The target is a PAS domain-containing protein from Lactobacillus delbrueckii.

Target sequence: MKKRSKQAELAKIAQSEAPIALYQSKSKQIKAIAVSKGLCELYGLPAAELKQLLEQDLFAGLHLDDQPGVQADLTSFTNRDSSGYQSIYRIKLPGQEDYVLFQAQGKFLEDTDCFLVWYTEIVDQPPAGPDHG

Starting nanobody, numbered sequentially along the chain: QVQLVESGGGLVQAGGSLRLSCAASGSDISEYIIGWYRQAPGKQRELVAAININGVPGYADSVKGRFTISRDNAKNTVYLQMNSLKPGDTAVYYCNLVGPGQLPTDGYWGQGTQVTVSS

Predicted structure:
């Protein structure tokens, strides 16, 4: 794979308004390679800080009771025992006192050791439609 | 070559307290996330407390308010203060060090220390 096309892909991820991150799974280590603008906004952190946080602690802010399930899901996915990654968990974002509910979904990029994860905050009430009344 | 040795386990009556220690050698714990796990007979190992490199702790709901994790990087040691112990806390307790990008099960583990809480 050409070095230039890899840089273009990373730039596309970094510019995304969707809350996504790119990881590399190698030698029983997961490294955060890129984080999107949308994910930075969700965490309230600049990209360099968010990337460092995720590199230091894959489960930063996760409710401790949810970590074993998320770990099991990630282990199954990175061992290629499942075709996709999905977890739902409580997370306390930086500077927040309360947990919020996240869903994470992920897939490996074809023919690579890299995978993309998409994050969604789950809220109790449905979003307001354009015209309900 | 990281080695972890847990100590401080024992037999205690319900309502009592114990302080577990996890002494590390072969590496500086300041760069590791540290967890305490427990395993009761016939059950899967469960995470009860963790502390990150900045000293921010997290607790399972079943122990929150009763257990306190702390780290002393100068002594290369992690502690679990267990108060208001219940028979359901009976288990072998393990400490775990997790390096950057590691999943916790792939980190370093101690041999465990038995905690038995009698009613």
């Amino acid at each position: 794979m050409k070095k230039r096309s890899k840089q273009a892909e990373l730039a596309k991820i970094a510019q995304s308004e969707a809350p996504i991150a790119l990881y590399q799974s190698k030698s029983k280590q997961i490294k955060a390679i890129a984080v999107s603008k949308g994910l930075c906004e969700l965490y309230g952190l600049p990209a360099a800080e968010l990337k460092q946080l995720l590199e230091q602690d894959l489960f930063a802010g996760l409710h401790l009771d949810d970590q074993p399930g998320v770990q099991a899901d990630l282990t199954s996915f990175t061992n290629r025992d499942s075709s996709g990654y999905q977890s739902i968990y409580r997370i306390k974002l930086p500077g927040q006192e309360d947990y919020v509910l996240f869903q994470a979904q992920g897939k490996f990029l074809e023919d690579t050791d890299c995978f993309l994860v998409w994050y969604t905050e789950i809220v109790d009430q449905p979003p307001a439609g354009p015209d309900h009344g | 070559q990281v080695q972890l040795v847990e100590s401080g386990g024992g037999l205690v009556q319900a309502g009592g307290s114990l302080r577990l220690s996890c002494a590390a050698s072969g590496s500086d714990i300041s760069e590791y996330i540290i967890g305490w796990y427990r395993q009761a007979p016939g059950k899967q190992r469960e995470l009860v407390a963790a502390i990150n490199i900045n000293g921010v702790p997290g607790y399972a709901d079943s122990v929150k308010g009763r257990f306190t994790i702390s780290r002393d990087n100068a002594k290369n040691t992690v502690y679990l203060q267990m108060n208001s112990l219940k028979p359901g806390d009976t288990a072998v307790y393990y400490c775990n060090l997790v390096g950057p990008g590691q999943l916790p099960t792939d980190g370093y583990w101690g041999q465990g220390t038995q905690v038995t809480v009698s009613s």

All structures and binding outcomes described here come from prediction, and none has been measured.

## Round 1: Position 33

The edit changes binder isoleucine 33 to arginine in CDR1, where the isoleucine rests against target Asp57. Predicted affinity is higher, and this design becomes the current lead. Arg33 forms a salt bridge with Asp57 and a hydrogen bond to target Gln67. A polar side chain probably suits these neighbours better than a branched hydrocarbon does.

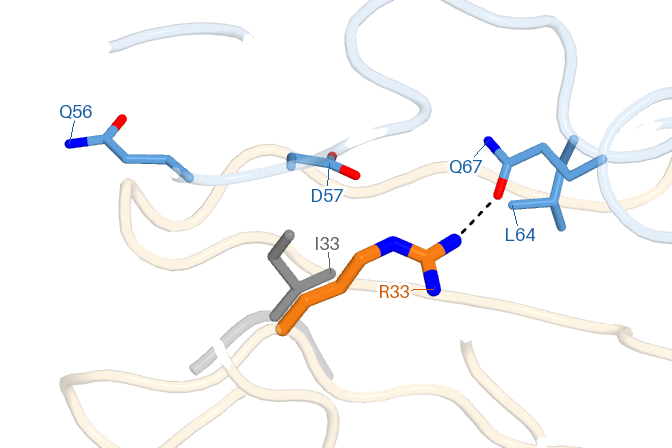
Isoleucine 33 to arginine, with the old side chain gray, the new one orange, and target Gln56, Asp57, Leu64 and Gln67 blue. Here and below, any dashes link polar atoms that lie close in one sampled model; only those that persist from model to model count as bonds in the text.

## Round 2: Position 33

Changing binder arginine 33 to leucine removes the partner of target Asp57 and Gln67. The predicted effect is strongly negative, so arginine stays. The variant has no reliably placed complex to inspect, but leucine may shield the aspartate from water while offering no hydrogen bond in return.

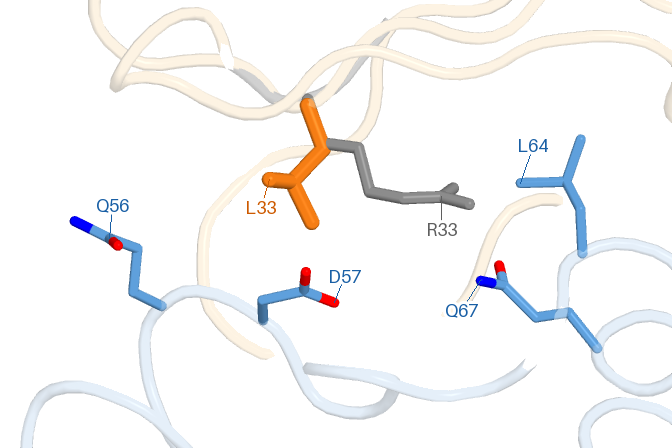
Arginine 33 to leucine, beside target Gln56, Asp57, Leu64 and Gln67.

## Round 3: Position 101

In CDR3, the edit takes glycine 101 to serine. The glycine's backbone hydrogen-bonds to the backbone of target Ile30 and Glu55. Serine is predicted to destabilize the complex severely and is dropped. The binding geometry becomes uncertain, plausibly because main chains this close leave no room for even a small side chain.

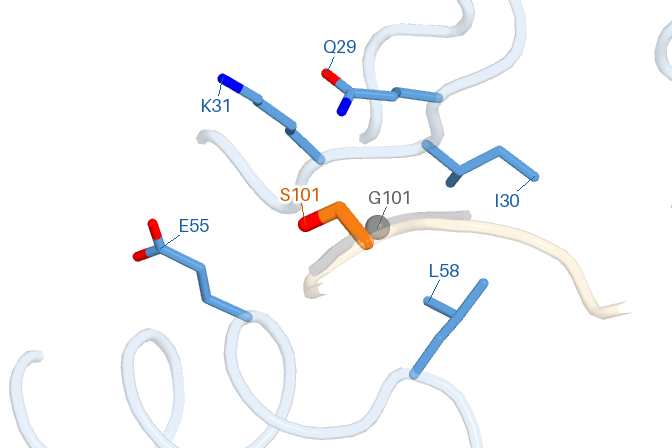
Glycine 101 to serine, near target Gln29, Ile30 and Glu55.

## Round 4: Positions 101 and 104

Two binder edits come together: glycine 101 to leucine and proline 104 to alanine. The glycine pairs with target Ile30 and Glu55, while the proline lies against target Phe59 and Gln71. Predicted affinity is far lower, and the current lead stands. No dependable arrangement emerges. The serine result casts suspicion on the loss of glycine, though this round cannot separate the edits.

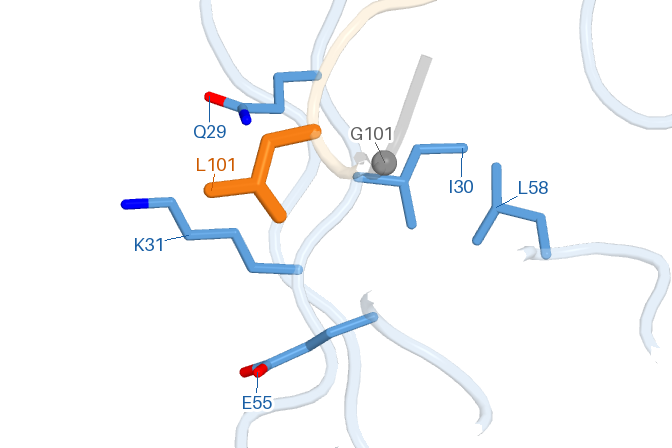
Glycine 101 to leucine, overlaid on the earlier pose near target Ile30, Glu55 and Leu58.

## Round 5: Position 101

Changing binder glycine 101 to valine puts a branched side chain at the backbone contact with target Ile30 and Glu55. The predicted effect is large and negative, and glycine is retained. The variant cannot be placed with confidence. Valine restricts backbone angles and may forbid a turn that glycine makes easily.

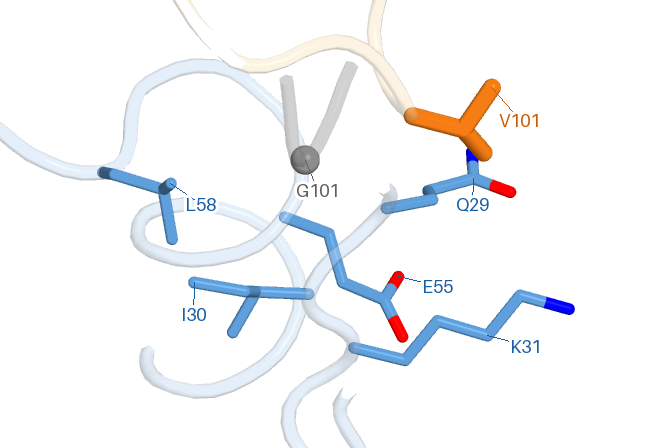
Glycine 101 to valine, overlaid on the earlier pose beside target Ile30, Lys31 and Glu55.

## Round 6: Position 101

This edit converts binder glycine 101 to lysine, bringing positive charge to where the loop meets target Ile30 and Glu55. Predicted affinity is much lower, leaving the current lead unchanged. No clear binding mode is found, which suggests that any attraction to the glutamate cannot repay a disturbed backbone fit.

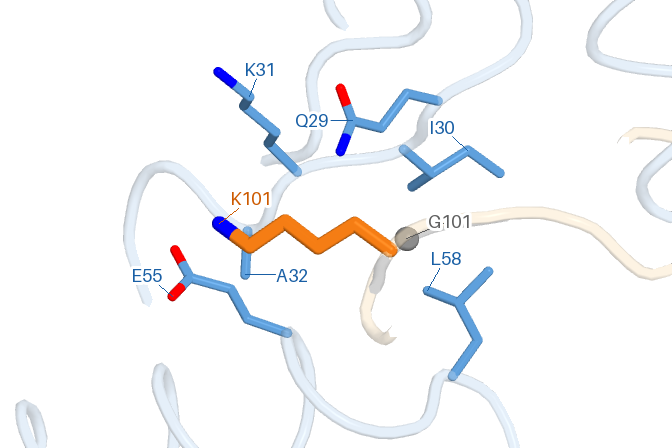
Glycine 101 to lysine, overlaid on the earlier pose near target Ile30, Ala32 and Glu55.

## Round 7: Position 101

Switching binder glycine 101 to methionine sets a flexible, nonpolar chain where glycine bonds to target Ile30 and Glu55. The edit is predicted to destabilize the complex greatly and is not kept. Its contacts cannot be assigned reliably, but side-chain flexibility seems a poor substitute for small size.

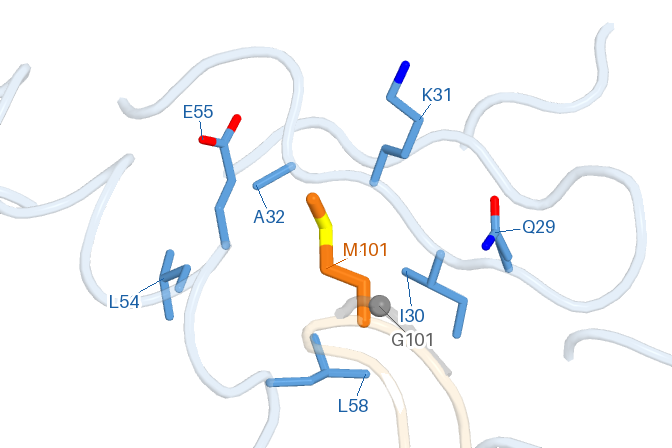
Glycine 101 to methionine, among target Ile30, Leu54, Glu55 and Leu58.

## Round 8: Position 106

Further along CDR3, the edit is aspartate 106 to proline. In the current lead, the aspartate lies against target Lys28 and forms a salt bridge with it. Predicted affinity is far lower, so aspartate remains. The resulting pose is uncertain. Proline both removes the charge and constrains the backbone, and either could be responsible.

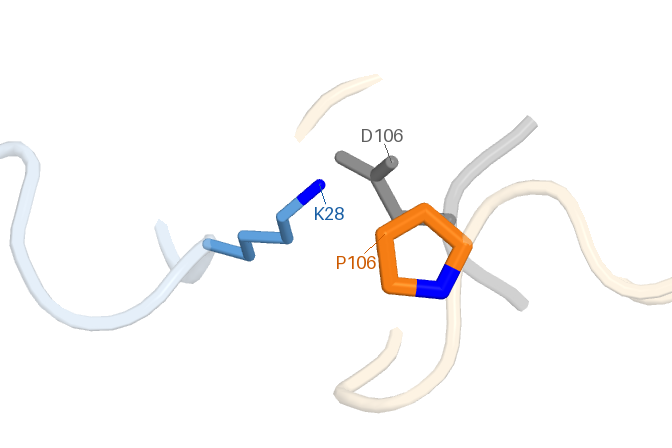
Aspartate 106 to proline, overlaid on the earlier pose beside target Lys28.

## Round 9: Position 106

Changing binder aspartate 106 to glutamine replaces the charged partner of target Lys28 with a longer, neutral amide. The predicted effect is strongly negative, and the edit is discarded. Again there is no trustworthy pose. Since glutamine lacks proline's rigidity, the lost salt bridge is the simplest shared explanation.

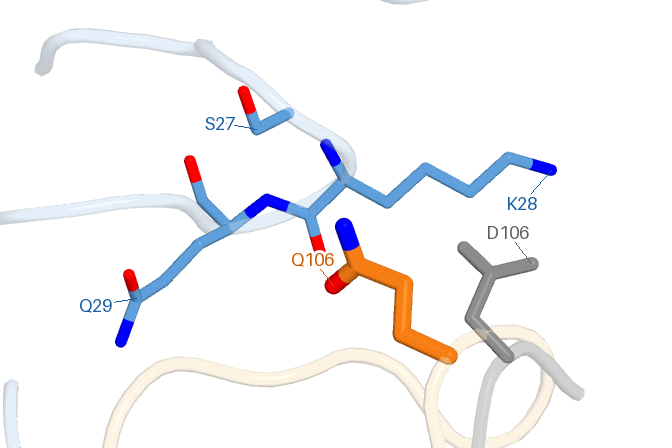
Aspartate 106 to glutamine, overlaid on the earlier pose near target Ser27, Lys28 and Gln29.

## Round 10: Position 101

The edit takes binder glycine 101 to arginine, at the main-chain pairing with target Ile30 and Glu55. It is predicted to destabilize the complex sharply, and the current lead holds. The nanobody finds no convincing placement. With small, nonpolar and positively charged replacements all faring alike, the site probably depends on glycine's compactness or backbone freedom.

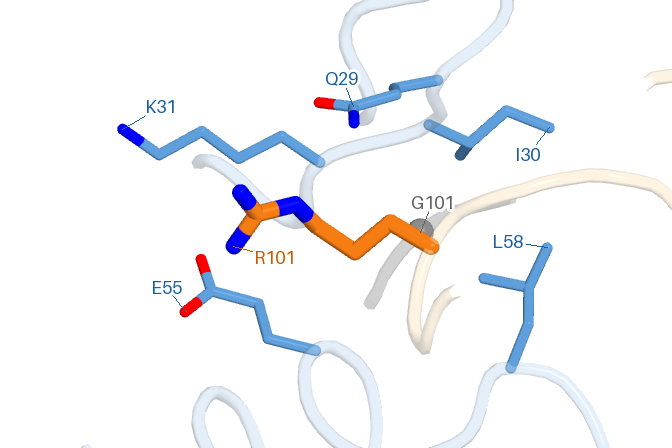
Glycine 101 to arginine, near target Gln29, Ile30 and Glu55.

## Round 11: Positions 104 and 105

This round combines proline 104 to alanine with threonine 105 to glutamate in CDR3. The proline contacts target Phe59 and Gln71, whereas the threonine only grazes target Gln71 and Thr75. Predicted affinity is higher, and both edits enter the current lead.

Ala104 makes a backbone hydrogen bond to Gln71, and Glu105 brushes target Thr75 and Asn79. In the framework, binder Leu47 gains contact with target Pro68. Replacing proline frees a backbone amide and may let the loop settle differently, but neither edit can be credited alone. Alanine's acceptability here does point to leucine as the likely liability in round 4.

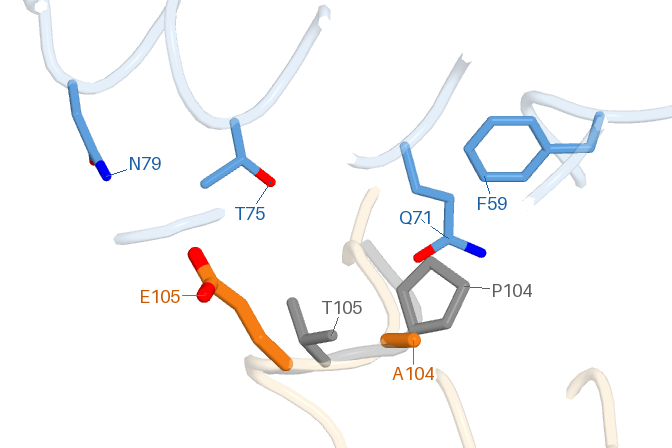
Proline 104 to alanine and threonine 105 to glutamate, with target Phe59, Gln71, Thr75 and Asn79.

## Round 12: Position 99

The edit changes glycine 99 to leucine, at a CDR3 position with no persistent target contact. The predicted effect is positive, and leucine is carried forward.

Leu99 itself only skims target Gln29. In CDR2, however, Asn52 now lies against target Asp57 and hydrogen-bonds to it, and Asn54 bonds to target Gln56. Binder Gly101 meanwhile loses its backbone bond to target Glu55. The benefit is probably indirect, with leucine shaping CDR3 so that CDR2 sits more favorably.

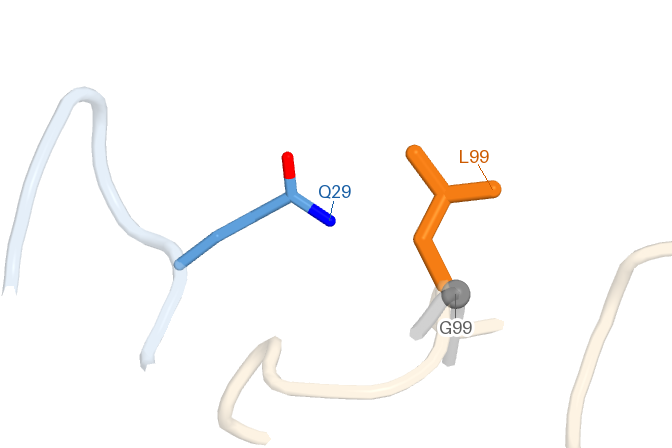
Glycine 99 to leucine, beside target Gln29.

## Round 13: Position 53

In CDR2, the edit is isoleucine 53 to glutamine, replacing a side chain that leans on target Gln56. Predicted affinity is lower, so isoleucine stays. Gln53 makes a hydrogen bond to the backbone of Gln56, but that bond competes with water and apparently does not make up for the lost nonpolar contact.

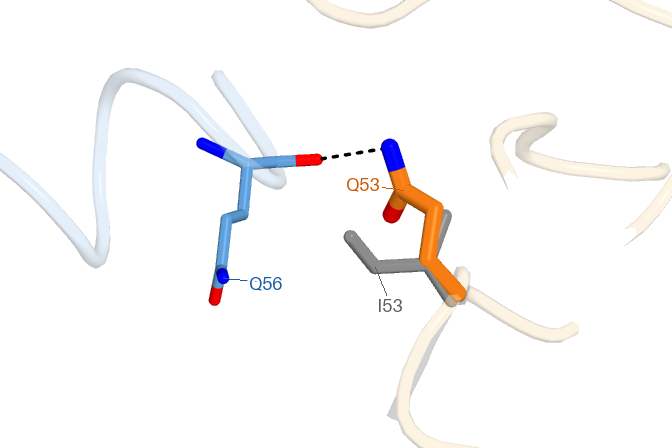
Isoleucine 53 to glutamine, beside target Gln56.

## Round 14: Positions 53 and 54

The binder edits are isoleucine 53 to serine and asparagine 54 to histidine. Both old residues meet target Gln56, the first through packing and the second through a hydrogen bond. The pair is predicted to destabilize the complex, and neither is kept. Ser53 scarcely reaches Gln56, while His54 rests against it without the hydrogen bond. Lost packing at position 53 would agree with round 13, although either edit may contribute.

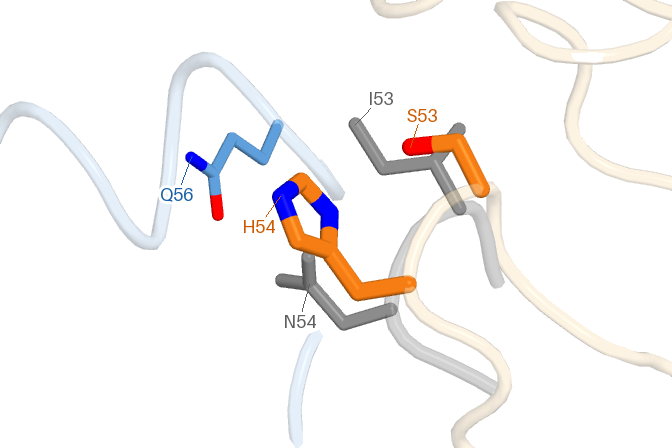
Isoleucine 53 to serine and asparagine 54 to histidine, around target Gln56.

## Round 15: Position 33

Changing binder arginine 33 to serine shortens the side chain that forms a salt bridge with target Asp57 and a hydrogen bond with Gln67. Predicted affinity is essentially unchanged, and the current lead keeps arginine.

Ser33 makes only a glancing contact with target Gln56, while binder Leu47 gains contact with Gln67, perhaps in compensation. The salt bridge thus appears dispensable in this background. Polarity may matter more than charge here, though the contacts do not explain why leucine fares so poorly when the similar isoleucine supports an interface.

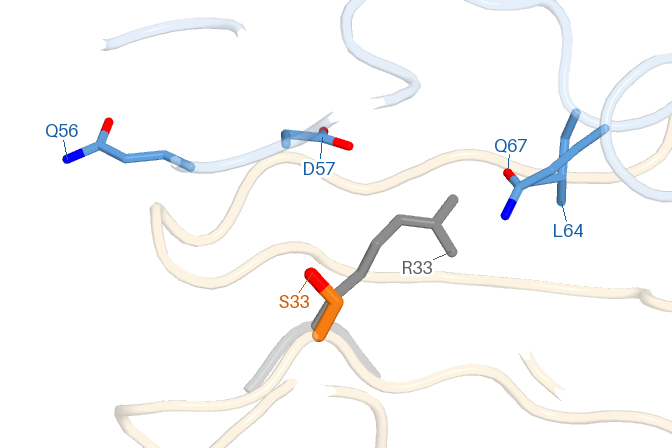
Arginine 33 to serine, with target Gln56, Asp57, Leu64 and Gln67.

## The final design and the target's preferences

The best design is the lead from round 12, with predicted affinity far higher than at the start and a confidently modelled interface. It carries isoleucine 33 to arginine, glycine 99 to leucine, proline 104 to alanine and threonine 105 to glutamate.

Final sequence: QVQLVESGGGLVQAGGSLRLSCAASGSDISEYRIGWYRQAPGKQRELVAAININGVPGYADSVKGRFTISRDNAKNTVYLQMNSLKPGDTAVYYCNLVLPGQLAEDGYWGQGTQVTVSS

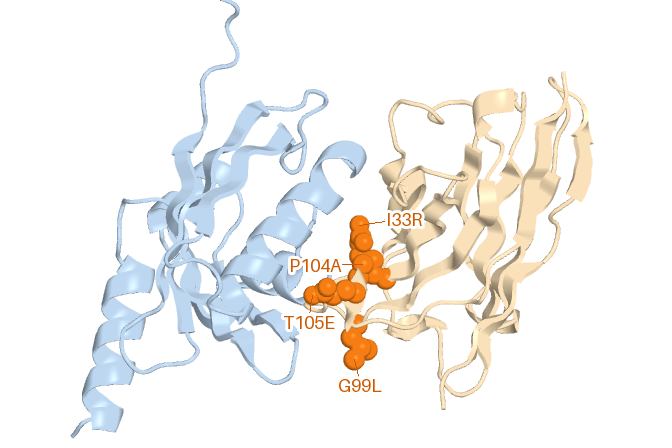
The final complex, with the target pale blue, the binder pale orange, and side chains that differ from the start as orange spheres.

The predictions favor a CDR3 with glycine at 101, pairing with the backbone of target Ile30, and aspartate at 106, facing target Lys28. They also favor leucine at 99, and Ala104 together with Glu105. Binder Leu103 supplies a nonpolar contact with target Phe59, Gln71, Leu74 and Thr75, and binder Pro100 meets target Gln29 and Gln56. From the framework, Leu47 covers target Leu64 and Pro68, while Asp61 hydrogen-bonds to target His63 and Asp65. These last four binder positions go unedited, so their tolerance is unknown.

Around target Gln56 and Asp57, the predictions favor nonpolar bulk at binder position 53, flanked by hydrogen-bonding asparagines, and a polar residue such as arginine or serine at 33. The changes to avoid are adding a side chain at 101, removing the negative charge at 106, placing leucine at 33, and trading the packing of Ile53 for a polar group.